Researcher: How does an antibody grip a site made mostly of loops, where greasy side chains sit among charges and exposed backbone? The target is a bacterial reactive intermediate/imine deaminase, and the binder is an Fv.

Target: MTTIEHLNSGKILPSTLPFSEAVKVGDTIYLSGQIGNIPGLLTLREGGIAAETGQMMENIRTSLEAHGCTMADLVKCTVFLRDMAEWASFNEVYQTYFEKGRYPARSALGSSGLAFDARVEMECIAVSPPR

Starting design: VH: EVQLVQSGAEVKKPGSSVKVSCKASGGTFRFSLISWVRQAPGQGLEWMGVIYPFFGFIDYAQKFQGRVTITADESTSTAYMELSSLRSEDTAVYYCARRVGSRASSYRFYWGQGTLVTVSS VL: NFMLTQPHSVSESPGKTVTISCTRSSGSISFREVQWYQQRPGSAPTTVIYRVDKRPSGVPDRFSGSIDSSSNSASLTISGLKTEDEADYYCQSDDDNPFNMVFGGGTKLTVL

Folding the sequences together gives this model.
Amino acid sequence: MTTIEHLNSGKILPSTLPFSEAVKVGDTIYLSGQIGNIPGLLTLREGGIAAETGQMMENIRTSLEAHGCTMADLVKCTVFLRDMAEWASFNEVYQTYFEKGRYPARSALGSSGLAFDARVEMECIAVSPPR
Amino acid sequence: EVQLVQSGAEVKKPGSSVKVSCKASGGTFRFSLISWVRQAPGQGLEWMGVIYPFFGFIDYAQKFQGRVTITADESTSTAYMELSSLRSEDTAVYYCARRVGSRASSYRFYWGQGTLVTVSS
Amino acid sequence: NFMLTQPHSVSESPGKTVTISCTRSSGSISFREVQWYQQRPGSAPTTVIYRVDKRPSGVPDRFSGSIDSSSNSASLTISGLKTEDEADYYCQSDDDNPFNMVFGGGTKLTVL
Repeated sequence: MTTIEHLNSGKILPSTLPFSEAVKVGDTIYLSGQIGNIPGLLTLREGGIAAETGQMMENIRTSLEAHGCTMADLVKCTVFLRDMAEWASFNEVYQTYFEKGRYPARSALGSSGLAFDARVEMECIAVSPPR
Repeated sequence: EVQLVQSGAEVKKPGSSVKVSCKASGGTFRFSLISWVRQAPGQGLEWMGVIYPFFGFIDYAQKFQGRVTITADESTSTAYMELSSLRSEDTAVYYCARRVGSRASSYRFYWGQGTLVTVSS
Repeated sequence: NFMLTQPHSVSESPGKTVTISCTRSSGSISFREVQWYQQRPGSAPTTVIYRVDKRPSGVPDRFSGSIDSSSNSASLTISGLKTEDEADYYCQSDDDNPFNMVFGGGTKLTVL
């Protein structure tokens, strides 16, 4: 029997929003898109794409750790940028969160706009390690 | 320049409904948090609910759940608050309050001028 | 849920300094944002402090805000009091849901 768990740490955004922070199906965890908001607040980190990416990656780490995973458990990331011209600056921060040779699969694309006028959003899939 | 202009004062009978409008100018409307706050005579400020138009998020204070409806129209940059089943204790000034900006340097709250709603027989 | 508790009233003479407290009943105030609003009789509130200690353009620098983690409170301090500062003052913060506004009960400032 495949278990389905709707997971909400409350550490990044409130659980009253009309989506789960994550949904676990068996050993697979599907994270909602994260942005570079200060945890628990609706305020984005100041400092352009680099600052927002850094905060977003930390928010993803916090969400993963709240559900028993680490950044190393990520297998797929989908990145949404407000402006593709910021791709290189986004990458400079993104790549620091992974070991070379162990990057998750990735898609990255431009959007017409993101929640809270964010510069970047990323959704992820993780595979939970055995207990 | 950010401005919030509310509809005019209303006199209502018990059991009826009132719909107050709040027209916003300045800033990007869809990225604004718009709250409704009321103040009964001689009393403090009481939060009623909020809308974030970009992704259609709406939330209500428990006290008003079931009686309040908050909506927004992006094409006119206008938020609305409708309160039903009015009672005399709903007599108050109703304010809209708008949070503009998503970053520390631009984050501020602005208030409408208020709309007096009087509920009397 | 939590409450924000303010003194009901404070008074002080022109030119002096007053501090209005805002104490949070549960959860840490240090992890939340705090606003202060001034409301003169018959008028809408106006923001005098946002994000704990920031002043909007046009608000005199004699208005300041702070947080004290040990007492779990925020404070509005008004130095060099003027008679025009006589008003009601409300603190406001959010709860675990940052869309929510929670108001203090308000403090009436009298300048004698």

Modeller: It has to cover nonpolar surface while giving buried polar groups partners. All structures and binding outcomes here are predictions from modelled complexes, not measurements. Numbering runs sequentially along each chain, with no antibody scheme. Binder residues are marked heavy or light, and the rest are the target's. Each step builds on the best design so far.

Researcher: True or false: light R32D and the starting design are predicted to bind about equally.

Modeller: False; the variant is predicted to bind far worse. Light R32, in CDR-L1, hydrogen-bonds to the G40 backbone, and with aspartate no reliable pose emerges. A short acid probably cannot replace that long hydrogen-bond donor.

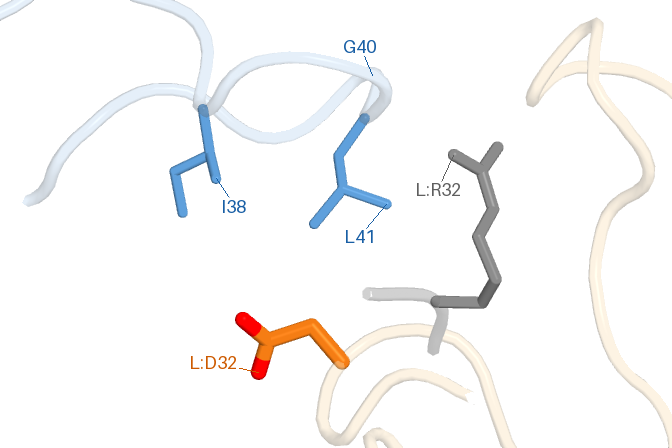
Light R32D laid onto the earlier pose near I38, G40 and L41, with the old side chain gray, the new one orange and target residues blue. In every panel, a dashed line is a polar contact in that particular model; the text follows the consensus of the predictions, so the two can differ.

Researcher: Does light N97I make the modelled binder less sticky?

Modeller: Yes, far less. Light N97, in CDR-L3, rests against P14, while the isoleucine variant cannot be placed with confidence. That contact alone does not explain the loss.

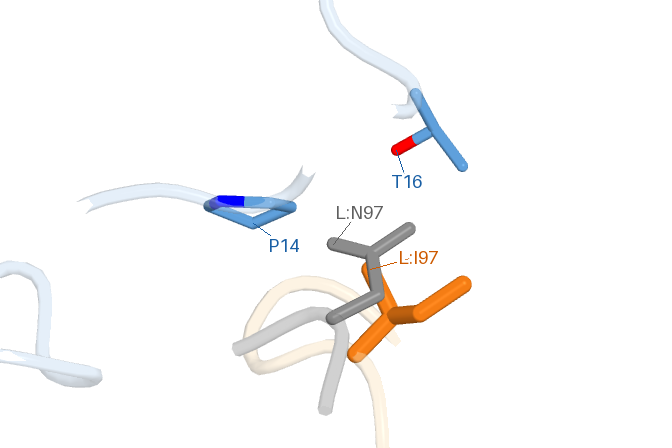
Light N97I beside target P14 and T16.

Researcher: Is light P98Q a weaker or stronger partner?

Modeller: Weaker, the prediction says. This CDR-L3 proline nestles against P14, G40 and L42, and glutamine leaves the pose uncertain. A flexible polar chain may suit that nonpolar patch poorly.

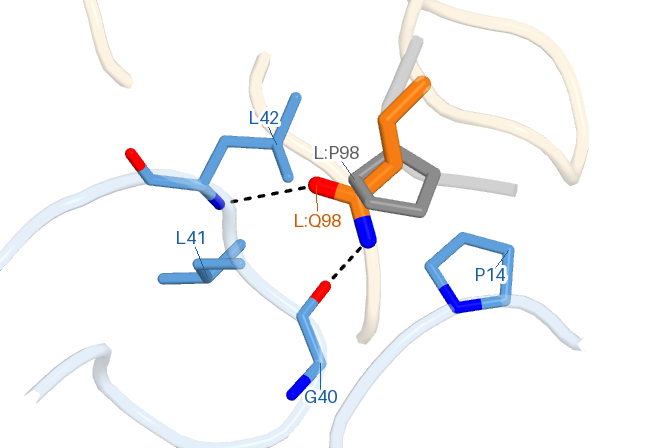
Light P98Q with target P14, G40, L41 and L42.

Researcher: My claim is that heavy A104Y leaves predicted binding about the same.

Modeller: False; it comes out far worse. The CDR-H3 alanine only grazes T43, L44 and E46, and tyrosine yields no dependable pose. Perhaps its rigid ring does not fit. The starting design stays.

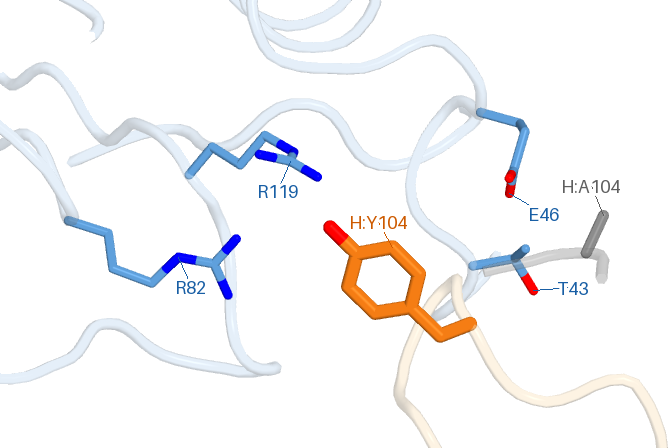
Heavy A104Y laid onto the earlier pose near target T43, E46, R82 and R119.

Researcher: With heavy F31Q, does the binder lose grip?

Modeller: No, its predicted grip improves, making this the best design so far. In CDR-H1, phenylalanine lies against the acidic D117, whereas glutamine hydrogen-bonds to the L114 backbone. An amide plausibly suits this polar edge better. Heavy R103 also gains a salt bridge to D117, though some CDR-H3 hydrogen bonds are lost.

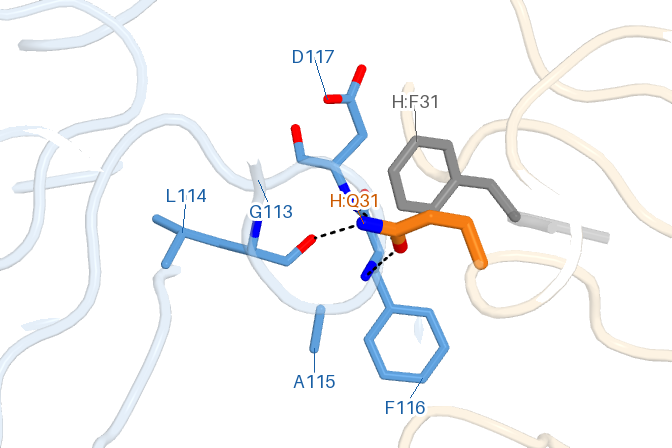
Heavy F31Q beside the target stretch from G113 to D117.

Researcher: Does adding light P98G weaken or strengthen that design?

Modeller: It weakens predicted binding. Proline here touches P14, G40, L41 and L42, while glycine merely brushes P14 and L42. Removing the ring costs packing and may loosen the loop.

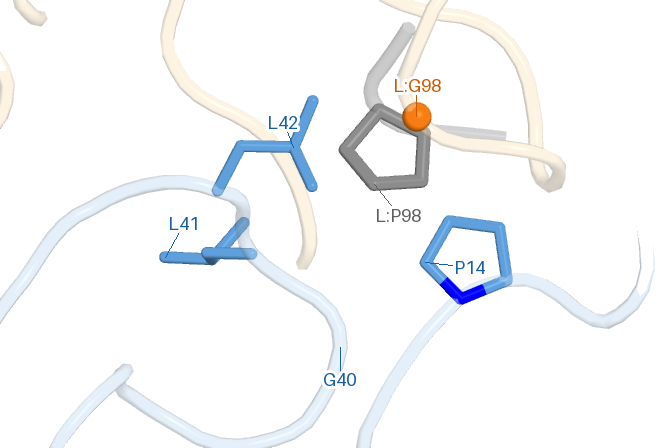
Light P98G with target P14, G40, L41 and L42.

Researcher: True or false: heavy Y52L roughly matches the best design so far.

Modeller: False; computed binding is far worse. This CDR-H2 tyrosine both presses on F116 and hydrogen-bonds to its backbone. Leucine, which has neither ring nor hydroxyl, gives no trustworthy pose.

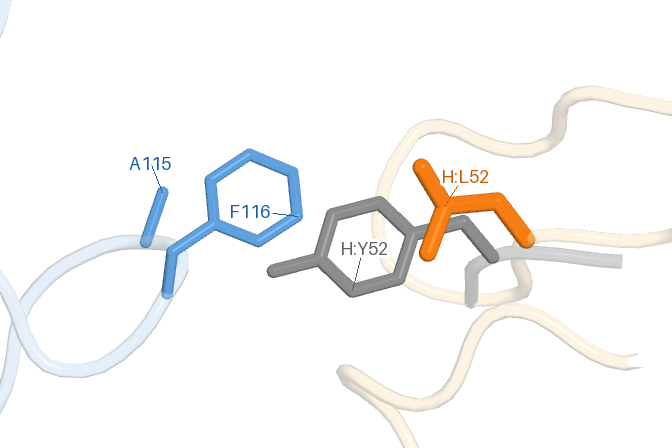
Heavy Y52L beside target A115 and F116.

Researcher: Is the binder less sticky with heavy A104E?

Modeller: No, it is predicted to be stickier, and the mutation is kept. Alanine touches just E46. Glutamate lies along I38, T43, R45 and E46, forms a salt bridge with R45, and adds backbone hydrogen bonds with L44 and E46. Since tyrosine fares badly here, flexibility and charge probably matter more than added size.

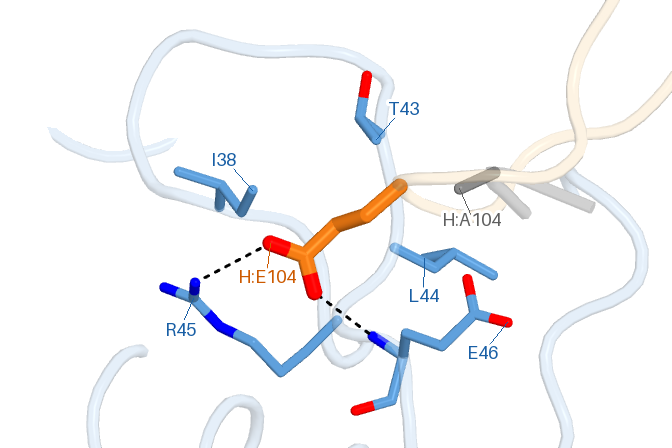
Heavy A104E among target I38, T43, L44, R45 and E46.

Researcher: Does light E33V make a weaker or stronger partner?

Modeller: Far weaker, as modelled. The CDR-L1 glutamate leans on L41 and hydrogen-bonds to T43. Valine's side chain cannot make that bond, which may be why no convincing pose appears.

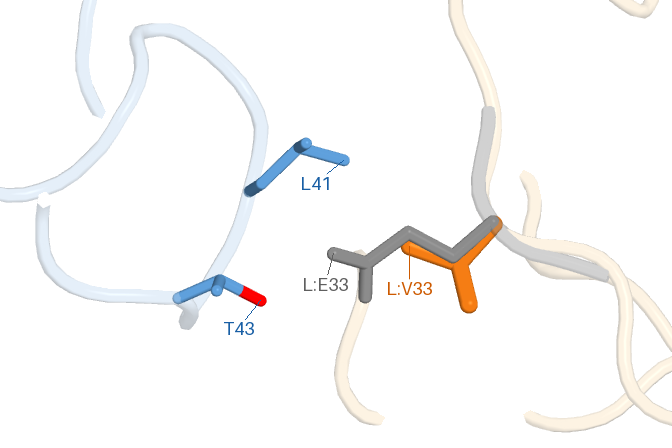
Light E33V laid onto the earlier pose near target L41 and T43.

Researcher: Suppose heavy Y52L, now alongside heavy E104, makes little difference. True?

Modeller: False; predicted binding is again far worse. This time leucine has a pose and touches F116, but the backbone hydrogen bond is gone. Heavy Q31 also loses contacts with F116 and D117. Nonpolar contact alone seems insufficient.

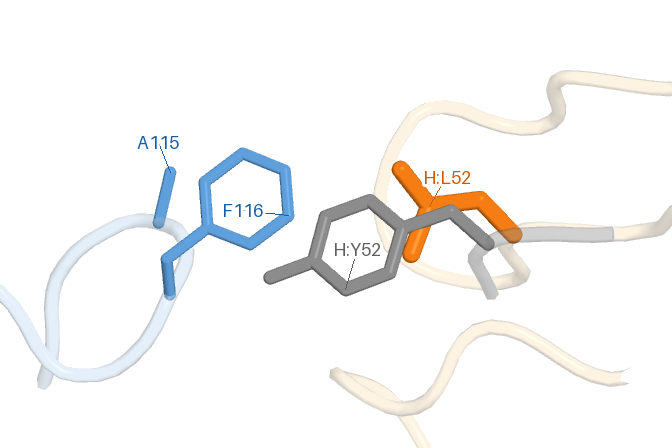
Heavy Y52L with target A115 and F116.

Researcher: Does heavy S102F+S105K loosen the binder's hold?

Modeller: No, the computed hold tightens, and both CDR-H3 mutations carry forward. Heavy F102 keeps the backbone pairing with L44 and the contact with F116, gives up serine's hydrogen bond to F116, and packs against L42 instead of L44. Heavy K105 rests on E46, where serine makes hydrogen bonds. Nonpolar burial and complementary charge could each help, but neither mutation is tested alone.

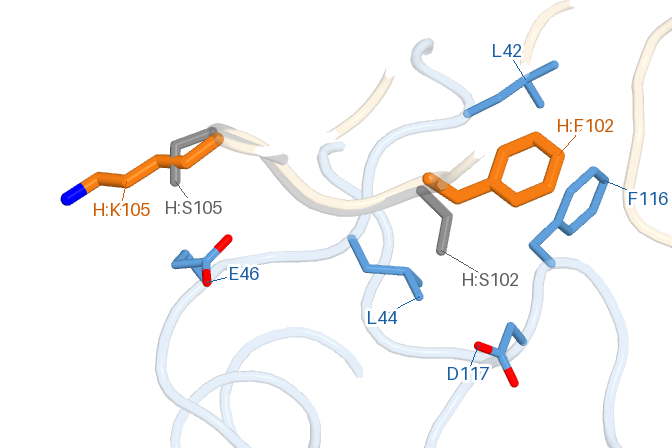
Heavy S102F+S105K with target L42, L44, E46, F116 and D117.

Researcher: Weaker or stronger with light P98F?

Modeller: Weaker, by prediction. Phenylalanine keeps proline's partners and adds L13, but heavy Q31, heavy F57 and heavy R99 lose contacts with F116, L17 and T43, respectively. With glutamine and glycine also worse, proline's compact, constrained shape seems to be what fits.

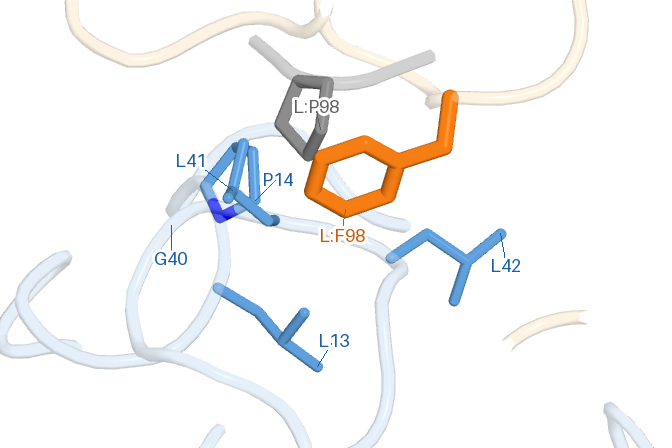
Light P98F with target L13, P14, G40, L41 and L42.

Researcher: True or false: heavy Y52N is on a par with the best design so far.

Modeller: False; it is expected to bind far worse. Asparagine hardly reaches F116, losing tyrosine's packing and hydrogen bond. A polar group apparently needs enough length to serve here.

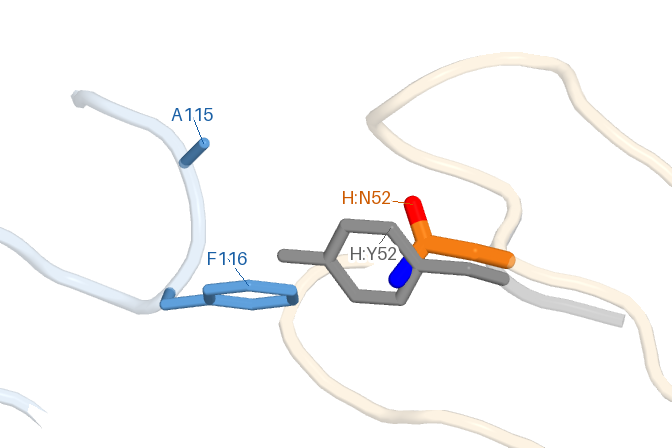
Heavy Y52N beside target A115 and F116.

Researcher: Does heavy Y52H+F57M reduce stickiness?

Modeller: Yes, greatly, in the prediction. Histidine loses the hold on F116 and only skims L17. Methionine, also in CDR-H2, keeps phenylalanine's contacts with L17 and P18 and adds T16. The other tyrosine replacements point to heavy Y52H as the likely cause, though this pair cannot separate the effects.

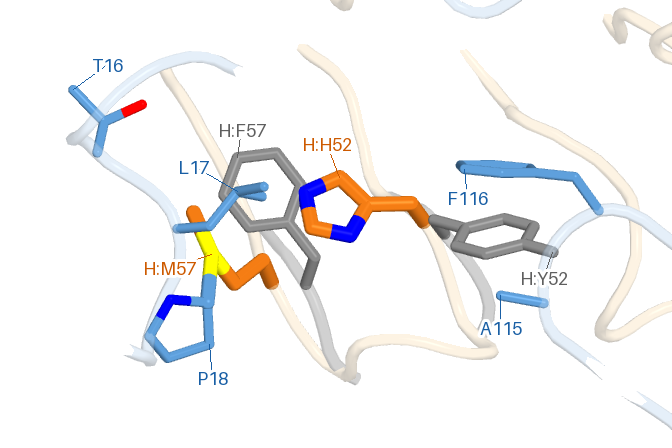
Heavy Y52H+F57M with target T16, L17, P18, A115 and F116.

Researcher: Is light F99H a stronger partner or a weaker one?

Modeller: Much weaker, as computed. This CDR-L3 phenylalanine spans P14, L17, L42 and F116, whereas histidine scarcely meets L42. Heavy E104 also loses its packing on I38 and T43. A smaller, polar ring probably cannot fill this greasy junction of loops.

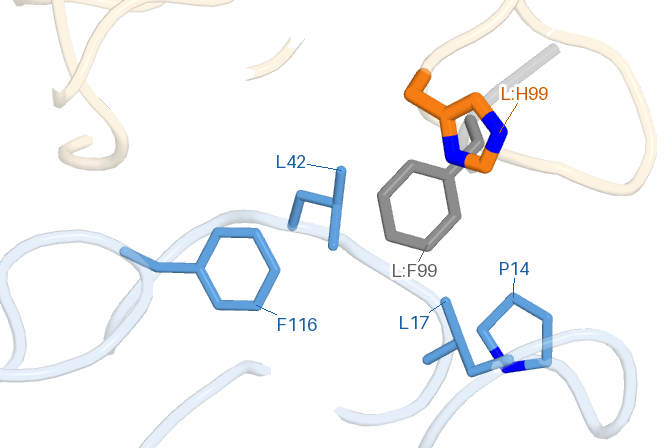
Light F99H among target P14, L17, L42 and F116.

Researcher: I claim heavy F57I+F102I leaves modelled affinity about equal.

Modeller: False; it falls sharply. Heavy F57 covers L17 and P18, heavy F102 covers L42 and F116, and the isoleucine variant has no credible pose. Branched chains may substitute poorly for flat rings, but either mutation could be responsible.

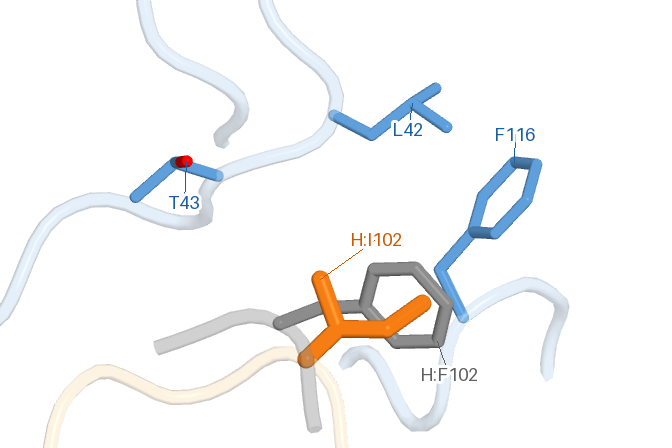
Heavy F102I beside target L42, T43 and F116.

Researcher: With heavy K105H, does the binder become less sticky?

Modeller: No, it is predicted to be about equally sticky, so lysine stays. Histidine still lies against E46 and adds a hydrogen bond to it through its own backbone, while light R51 comes near the like-charged R45. Lysine does not appear essential.

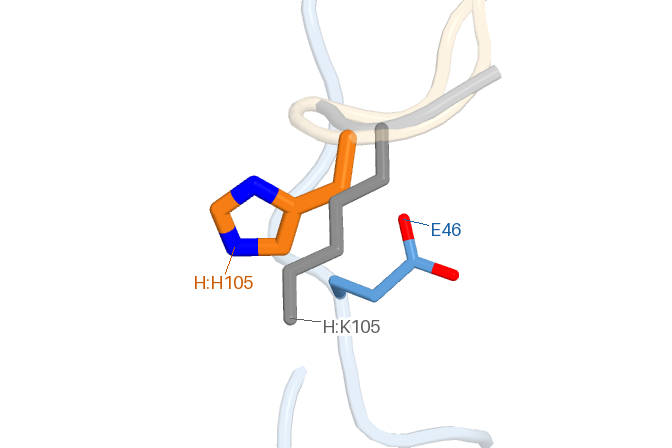
Heavy K105H beside target E46.

Researcher: Which design is best overall?

Modeller: The one carrying heavy F31Q+S102F+A104E+S105K. It is predicted to bind far better than the start, with a confidently modelled interface.

Its sequence: VH: EVQLVQSGAEVKKPGSSVKVSCKASGGTFRQSLISWVRQAPGQGLEWMGVIYPFFGFIDYAQKFQGRVTITADESTSTAYMELSSLRSEDTAVYYCARRVGFREKSYRFYWGQGTLVTVSS VL: NFMLTQPHSVSESPGKTVTISCTRSSGSISFREVQWYQQRPGSAPTTVIYRVDKRPSGVPDRFSGSIDSSSNSASLTISGLKTEDEADYYCQSDDDNPFNMVFGGGTKLTVL

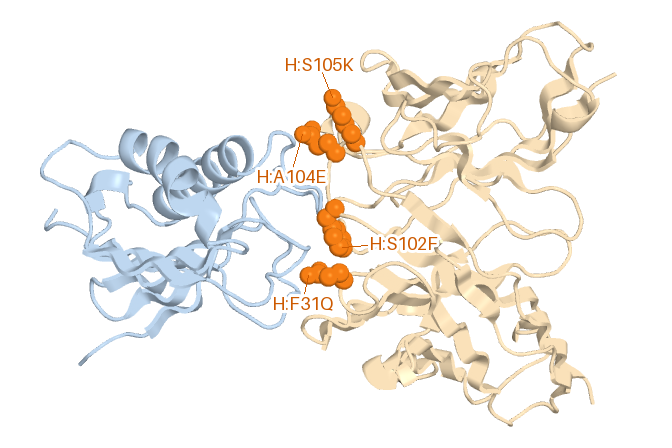
The whole final complex, with the target pale blue, the binder pale orange and side chains that differ from the start as orange spheres.

Researcher: What does this target want from a binder?

Modeller: The predictions favor aromatic rings over its nonpolar loops. Light F99 and heavy F102 share L42 and F116, heavy F54 and heavy F55 cover L114 to F116, and heavy F57 meets L17 and P18. Heavy Y52 supplies both a ring and a hydroxyl for F116, and light P98 supplies a compact fit near P14.

Around that core, they favor polar side chains that reach backbone and charged groups: heavy Q31 along L114 to D117, heavy E104 along T43 to E46, light R32 at G40 and light E33 at T43. Heavy R103 pairs with E52 and D117, although no step tests it, and heavy position 105 accepts lysine or histidine.

They disfavor smaller replacements for heavy Y52, histidine at light 99, tyrosine at heavy 104, charge reversal at light 32, and branched nonpolar residues at light 33 or light 97. They also favor leaving light P98 alone, even when a larger residue touches more of the target.